Target, an Actinomycetes PAAR domain-containing protein: MGRNAARQGDRVSGQDTHTVMVPNPAGGEIPTPMPMPFSGAVVEGCPSVLIEGRPAAVVGSTVKNVPGHVAPYRFMMPPSNQGKVSGGSPTVTFGGKAAARDGDTVMTCNDGGPQPRGRITATCTVQIG

Starting binder, a 63-residue miniprotein: QRRVRLPVSDVSPDAAAIELLADRKVDLSLPGPYRVRIIYKDGSTKTMWLVVNDDGSVRFEDQ

The two are predicted to dock like this:
Amino acid sequence: MGRNAARQGDRVSGQDTHTVMVPNPAGGEIPTPMPMPFSGAVVEGCPSVLIEGRPAAVVGSTVKNVPGHVAPYRFMMPPSNQGKVSGGSPTVTFGGKAAARDGDTVMTCNDGGPQPRGRITATCTVQIG
Amino acid sequence: QRRVRLPVSDVSPDAAAIELLADRKVDLSLPGPYRVRIIYKDGSTKTMWLVVNDDGSVRFEDQ
Repeated sequence: MGRNAARQGDRVSGQDTHTVMVPNPAGGEIPTPMPMPFSGAVVEGCPSVLIEGRPAAVVGSTVKNVPGHVAPYRFMMPPSNQGKVSGGSPTVTFGGKAAARDGDTVMTCNDGGPQPRGRITATCTVQIG
Repeated sequence: QRRVRLPVSDVSPDAAAIELLADRKVDLSLPGPYRVRIIYKDGSTKTMWLVVNDDGSVRFEDQ
């Protein structure tokens, strides 16, 4: 059966790890990996296909982590706070790109490289196979 | 399995977007028909039926 189509504005959740430079009481800093939830929304949908008033999400759509990752000390590498939809329908394209659906993967802004641990939650009634 | 493509240019050169109306269940793996709203570049709209052909192409029918 089909899965709900994803749209601009739909939520994305996942888990990032970012290295934070924690002060050492003896001097200097200790690079410390910390888990940080990625929680964001699809922000750039396909403008030529709308679903219930919103652009459809497609593979390659930008996801923005909002609010952005914060830490008590400086990041070793500042997080981009962006992701990209990476999973999509094998059978349906919008604007030449695979349609995204409920549960499709998102590459998050994890340190050490993007990982497909983000997932879209889509609740509209239009279904894509 | 066939690939379904929704190119707005197939409606008319003046069309800017196709909106899938969710007033009933839509599953684009099935032929339809599906209620859609065509949004033109001037902001006007027209409601039509979208039908998915066996080869995955689409056609639009006026009611």

The site comprised two short target strands, Val49–Ile51 and Val92–Phe94, their flanking loops and the C-terminal tail. The binder met each through backbone hydrogen bonds: Ile18 and Leu20 with the first strand, Val4 and Leu6 with the second, and Val26 and Leu28 with the tail. All structures and effects described here are model predictions, untested by experiment.

## Design 1: position 39

Changing binder Ile39 to Lys weakened predicted binding. Isoleucine had rested against target Leu50, whereas the variant could not be placed reliably. A charged side chain was probably a poor partner for that leucine.

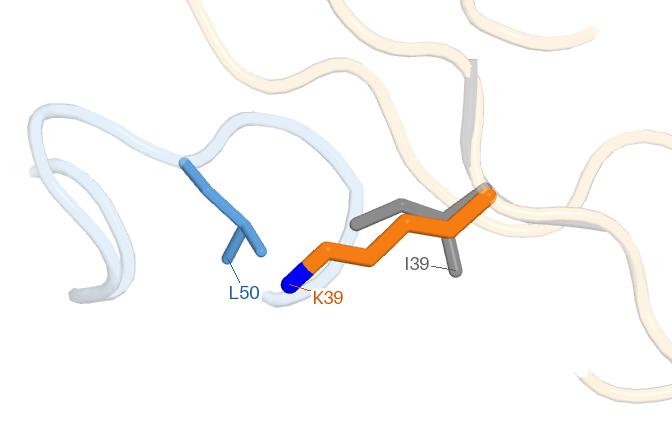
Ile39 to Lys beside target Leu50, overlaid on the earlier pose, with the old side chain gray, the new one orange and target residues blue. Only one of the repeated predictions is pictured each time, with dashes for its possible hydrogen bonds; a bond that most other predictions lack is treated as absent in the text.

## Design 2: positions 20 and 24

With Leu20 to Phe and Arg24 to Val, predicted binding was stronger, and this design became the incumbent. Phe20 kept leucine's contacts with target Leu50, Ile51 and Val126, adding packing against Val49 and a backbone hydrogen bond to Glu52. Val24 grazed target Thr125, where arginine had made no lasting contact. The ring plausibly filled the hydrophobic patch better, though the pair was tested together.

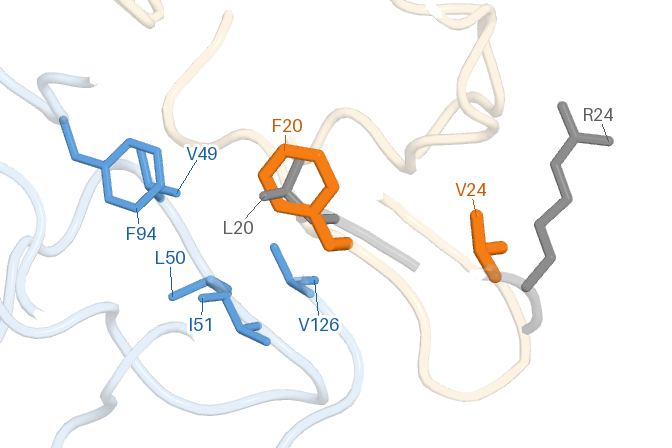
Leu20 to Phe and Arg24 to Val, with target Val49, Leu50, Ile51, Phe94 and Val126.

## Design 3: position 24

Val24 to Ala left predicted binding essentially unchanged, and the incumbent stayed. The faint contact with target Thr125 vanished at no evident cost, suggesting that the previous gain owed more to Phe20.

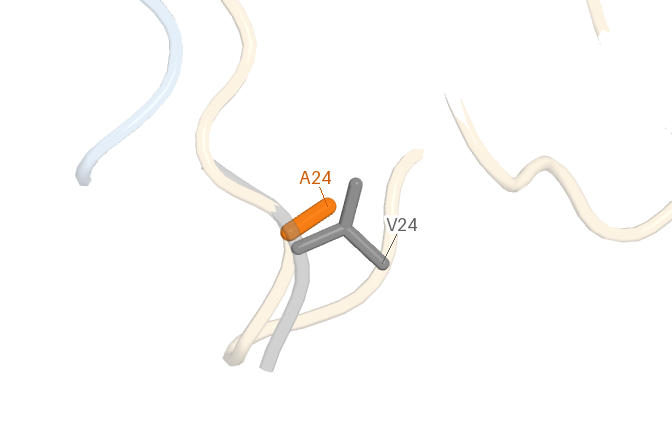
Val24 to Ala, with no target residue near enough to show.

## Design 4: position 19

Predicted binding was much weaker after Glu19 to Phe. Glutamate had lain against target Leu50 and hydrogen-bonded to the backbone of Gly53. A phenyl ring cannot supply such a bond, which may explain why no dependable pose emerged.

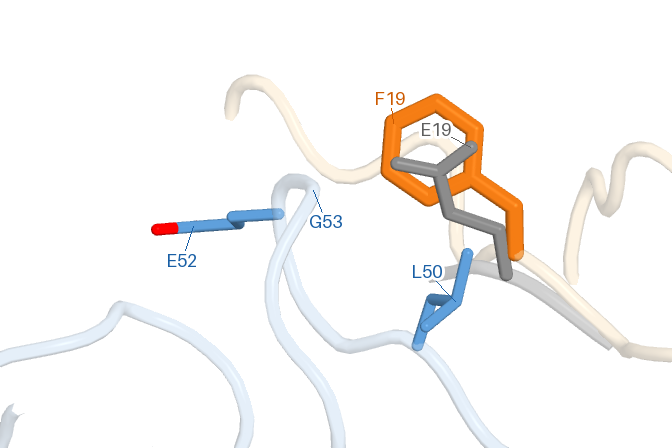
Glu19 to Phe, with target Leu50, Glu52 and Gly53.

## Design 5: positions 18 and 27

Ile18 to Val, together with Asp27 to Ile, gave weaker predicted binding. Val18 preserved the backbone bonds to target Ser48 and Leu50. Aspartate had packed against target Gln127, while Ile27 only brushed Gly2, Gln127 and Gly129. The looser contact may have mattered, but neither substitution was isolated.

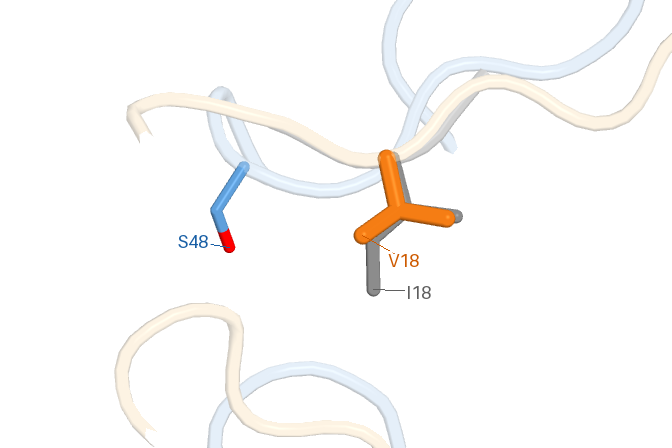
Ile18 to Val, with target Ser48.

## Design 6: position 39

Ile39 to Phe made predicted binding weaker. The ring pressed on target Leu50, which isoleucine only skimmed in the incumbent, but a hydrogen bond from binder Arg3 to the backbone of target Pro90 disappeared. The extra bulk may have shifted the binder, so closer local packing was no guarantee of a better fit.

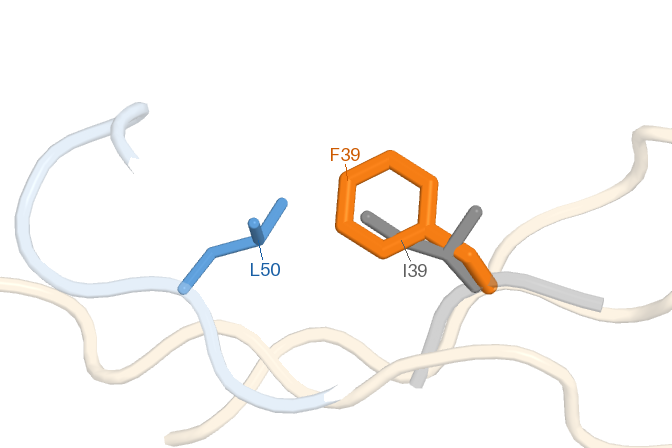
Ile39 to Phe, with target Leu50.

## Design 7: positions 2 and 6

Combining Arg2 to Asn with Leu6 to His made little difference to predicted binding, and neither was retained. Position 2 remained peripheral. His6 lost leucine's packing on target Val49 and Phe94 and its backbone bond to Thr93, and other hydrophobic contacts loosened. New hydrogen bonds, from binder Ala22 to target Glu52 and binder Asp27 to target Gly129, may have compensated.

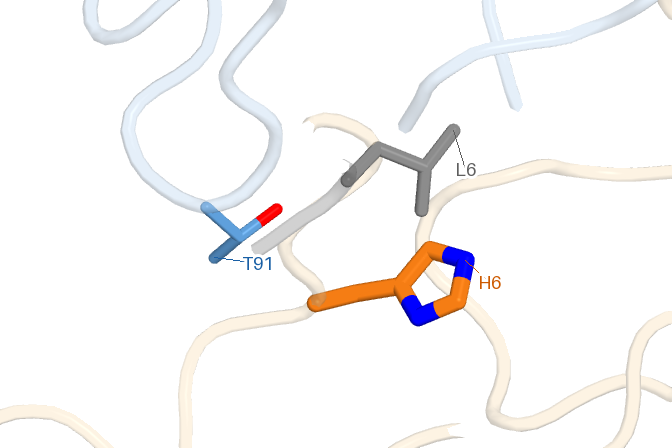
Leu6 to His near target Thr91, with the old binder overlaid on the new pose.

## Design 8: position 19

Replacing Glu19 with Arg left predicted binding far weaker, and the binder's placement became uncertain. Arginine reverses the charge and donates hydrogen bonds where glutamate accepts them, so it probably could not reproduce the link to target Gly53.

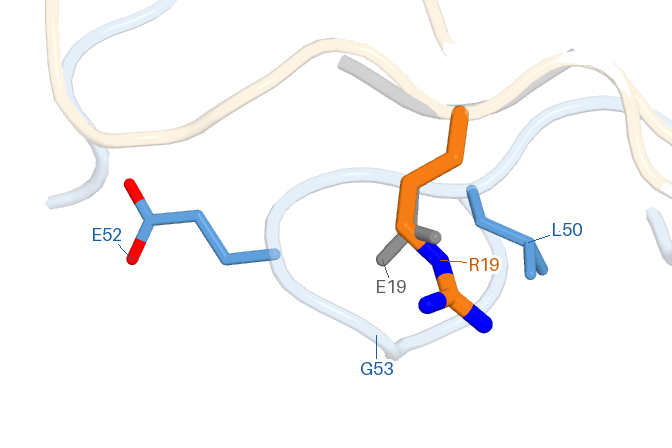
Glu19 to Arg overlaid on the earlier pose, with target Leu50, Glu52 and Gly53.

## Design 9: position 27

Asp27 to Phe resulted in weaker predicted binding. The side chain exchanged packing on target Gln127 for packing on Gly2. This spot, where the target's two ends meet, seemed to offer little reward for a hydrophobic group.

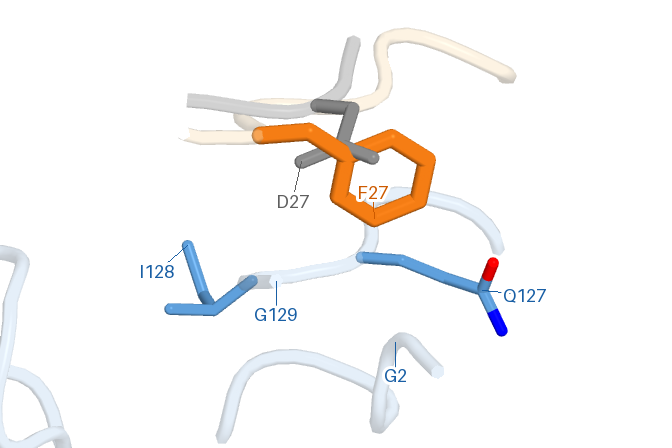
Asp27 to Phe, with target Gly2, Gln127, Ile128 and Gly129 and the old binder overlaid on the new pose.

## Design 10: position 26

Val26 to Thr strengthened predicted binding and was carried forward. Threonine, similar in shape, kept both the packing on target Val126 and the backbone bond to Gln127, while distant binder Gln1 gained contact with target Thr91. A hydroxyl might suit a partly exposed loop, but the contacts gave no clear explanation.

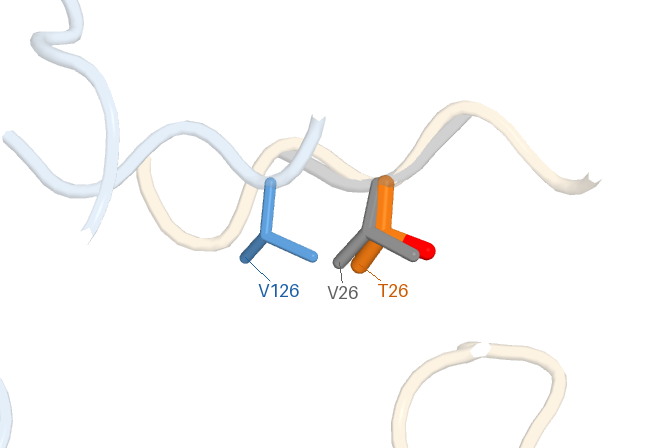
Val26 to Thr, with target Val126.

## Design 11: position 3

For Arg3 to Pro, predicted binding was much weaker. Both residues touched target Thr91 only lightly, but binder Leu6 lost a backbone bond that the incumbent made to target Gly95. Proline restricts the backbone and lacks an amide hydrogen, so it may have distorted the strand that followed.

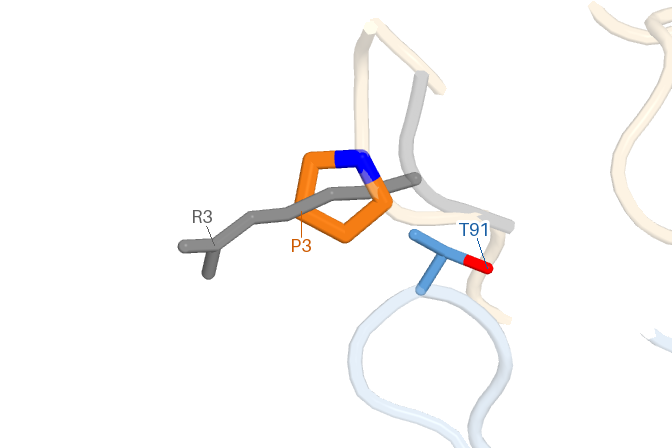
Arg3 to Pro, with target Thr91.

## Design 12: position 28

Leu28 to His sharply weakened predicted binding. Leucine had nestled among target Val92, Phe94 and Ile128 while its backbone bonded to Gln127; the variant found no convincing pose. A polar imidazole was probably costly to bury in this nonpolar cluster.

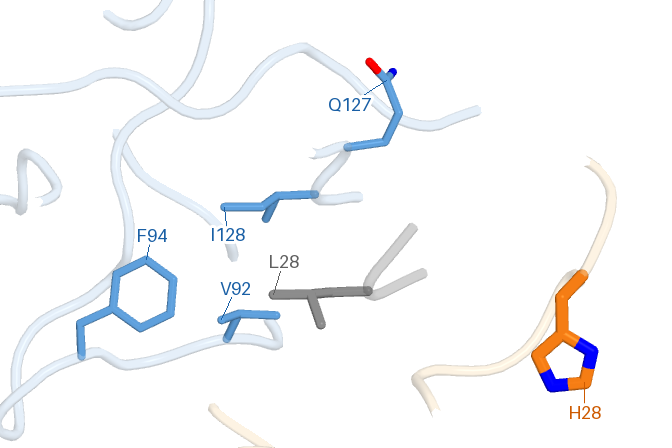
Leu28 to His overlaid on the earlier pose, with target Val92, Phe94, Gln127 and Ile128.

## Design 13: positions 6 and 22

Much weaker predicted binding followed Leu6 to Ala with Ala22 to Lys. Ala6 still touched target Phe94 but lost Val49 and the backbone bonds to Thr93 and Gly95. Binder Phe20 traded target Val126 for Phe94, and Lys22 packed on target Glu52 as alanine had. Uncompensated loosening at position 6 was a plausible cause, although lysine could have contributed.

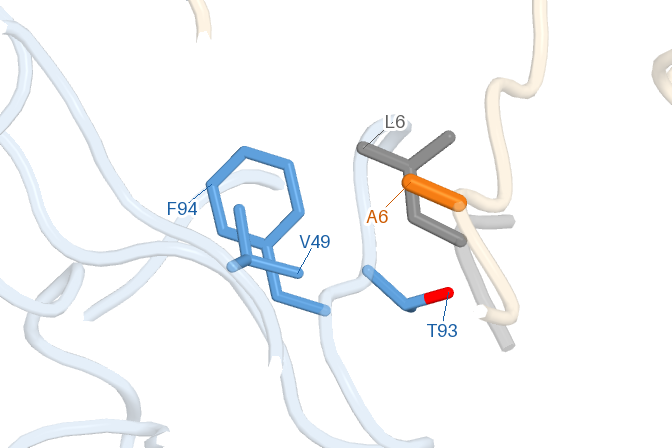
Leu6 to Ala, with target Val49, Thr93 and Phe94.

## Design 14: position 27

With Asp27 changed to Met, predicted binding was far weaker. Methionine reached target Gly2 and Ile128 as well as Gln127. However, binder Leu6 lost its bond to target Gly95, and binder Phe20 lost both its bond to target Glu52 and its packing on Val126. The local gain apparently came at the expense of the wider fit.

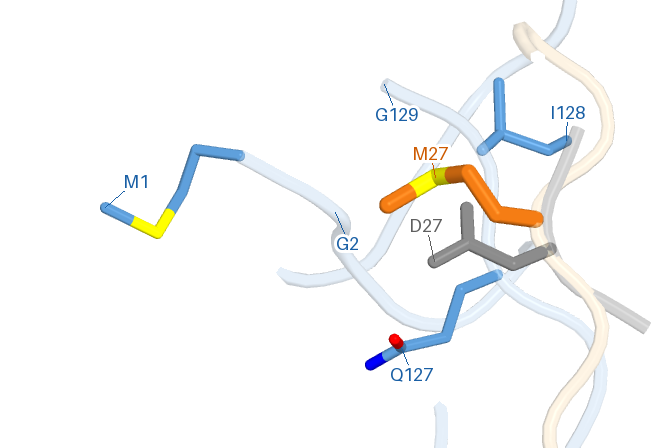
Asp27 to Met, with target Met1, Gly2, Gln127, Ile128 and Gly129.

## Design 15: positions 6 and 21

The pairing of Leu6 to Val and Leu21 to Phe weakened predicted binding. Val6 kept the backbone bonds and the packing on target Phe94 but no longer reached Val49. Phe21, like leucine, merely grazed target Glu52. The shorter reach at position 6 may have been responsible, though the two effects could not be separated.

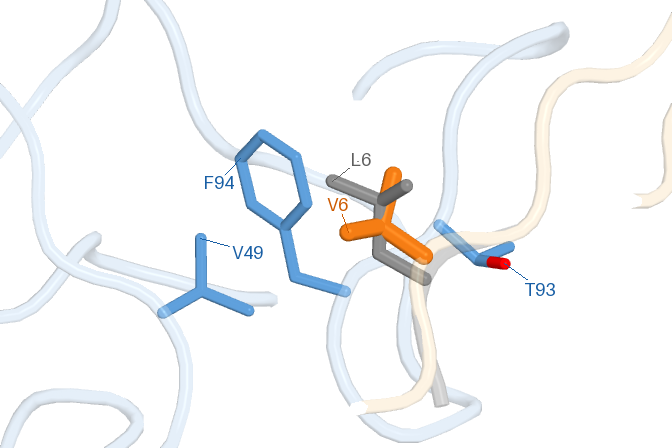
Leu6 to Val, with target Val49, Thr93 and Phe94.

## Design 16: position 33

Pro33 to Arg gave stronger predicted binding, making this the incumbent. Neither residue made sustained contact with the target. Elsewhere, binder Phe20 firmed its packing on target Ile51, while binder Gln1, Val4 and Leu28 each lost a contact. These shifts did not explain the gain; removing proline may have eased the binder's third strand.

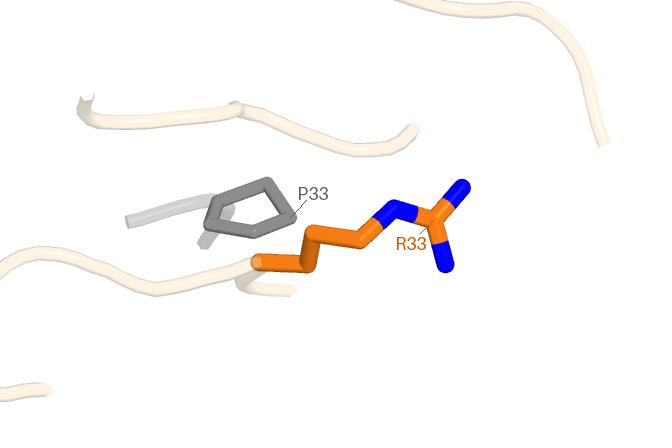
Pro33 to Arg, with no target residue near enough to show.

## Design 17: positions 7 and 47

Predicted binding was stronger with Pro7 to Glu and Thr47 to Val, and both were kept. Where proline had made no lasting contact, Glu7 packed on target Gly95 and hydrogen-bonded to the backbone of Gly96; glycines leave their backbone accessible to polar partners. Binder position 47 stayed clear of the target, though valine favors strands and could have helped indirectly.

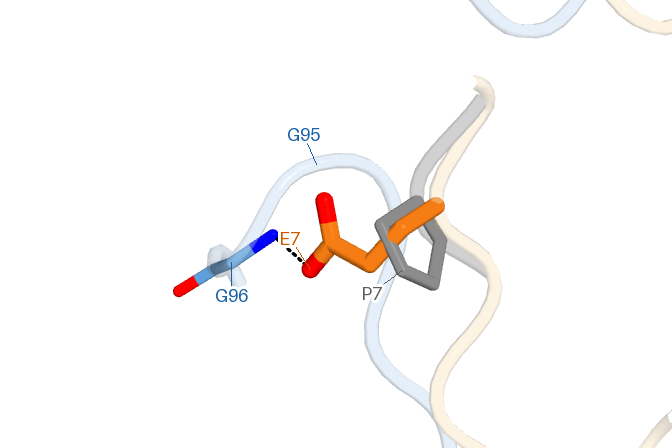
Pro7 to Glu, with target Gly95 and Gly96.

## Design 18: positions 19 and 47

Glu19 to Gln plus Val47 to Glu made predicted binding much weaker. Gln19 still lay on target Leu50 but lacked the bond to Gly53, and binder Phe20 lost its bond to target Glu52. Together with the phenylalanine and arginine results, this suggested a need for the carboxylate. Binder Glu47 made no steady target contact but may have shared the blame.

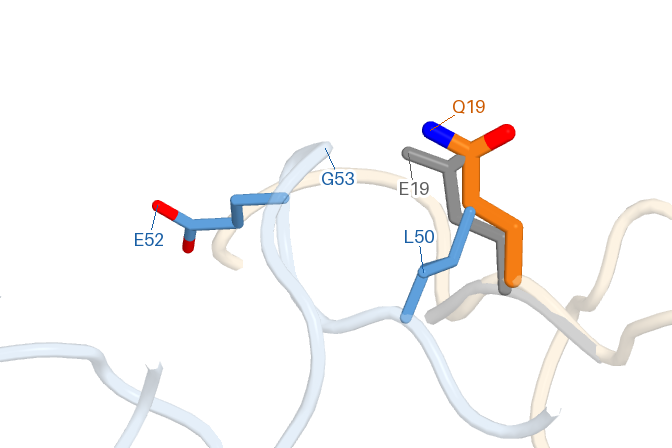
Glu19 to Gln, with target Leu50, Glu52 and Gly53.

## Design 19: positions 17 and 29

After Ala17 to Leu and Ser29 to Ile, predicted binding was far weaker. Alanine had sat against target Ser48, and serine had lightly touched target Gly2, Gln127 and Gly129. No trustworthy pose remained, and either larger side chain could have crowded the interface.

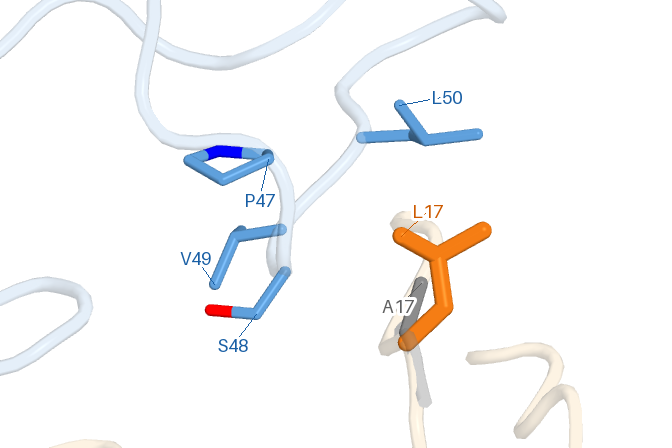
Ala17 to Leu, with target Pro47, Ser48, Val49 and Leu50.

## What the predictions favored

The best overall was design 17, with Pro7 to Glu, Leu20 to Phe, Arg24 to Val, Val26 to Thr, Pro33 to Arg and Thr47 to Val. Its modelled interface was confident, and its predicted binding much stronger than at the start.

Final binder: QRRVRLEVSDVSPDAAAIEFLADVKTDLSLPGRYRVRIIYKDGSTKVMWLVVNDDGSVRFEDQ

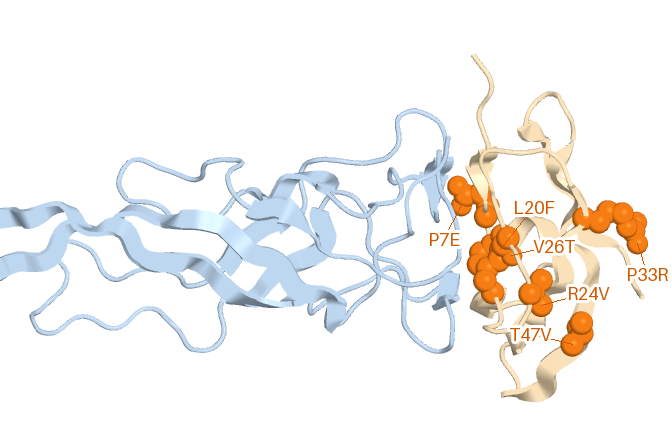
The final complex, with the target pale blue, the binder pale orange and side chains that differ from the start as orange spheres.

The predictions favored backbone pairing along three target segments, through binder positions 4 and 6, 18 and 20, and 26 and 28. Hydrophobic side chains filled the space between them: Phe20 against target Val49, Ile51 and Val126, and Leu28 against target Val92, Phe94 and Ile128. Binder Leu6 spanned target Val49 and Phe94, although histidine was tolerated there in one pairing.

At the margins, the models preferred polar binder residues: Glu19 toward target Gly53, Thr26 and Asp27 along the target's tail and, less certainly, Glu7 toward target Gly96. They also favored isoleucine at binder position 39, and arginine over proline at 33.

The predictions argued against replacing binder Glu19, or placing hydrophobic residues at 27, histidine at 28, proline at 3, or lysine or phenylalanine at 39. On the evidence of paired substitutions alone, they also discouraged shortening Leu6 or enlarging Ala17 and Ser29.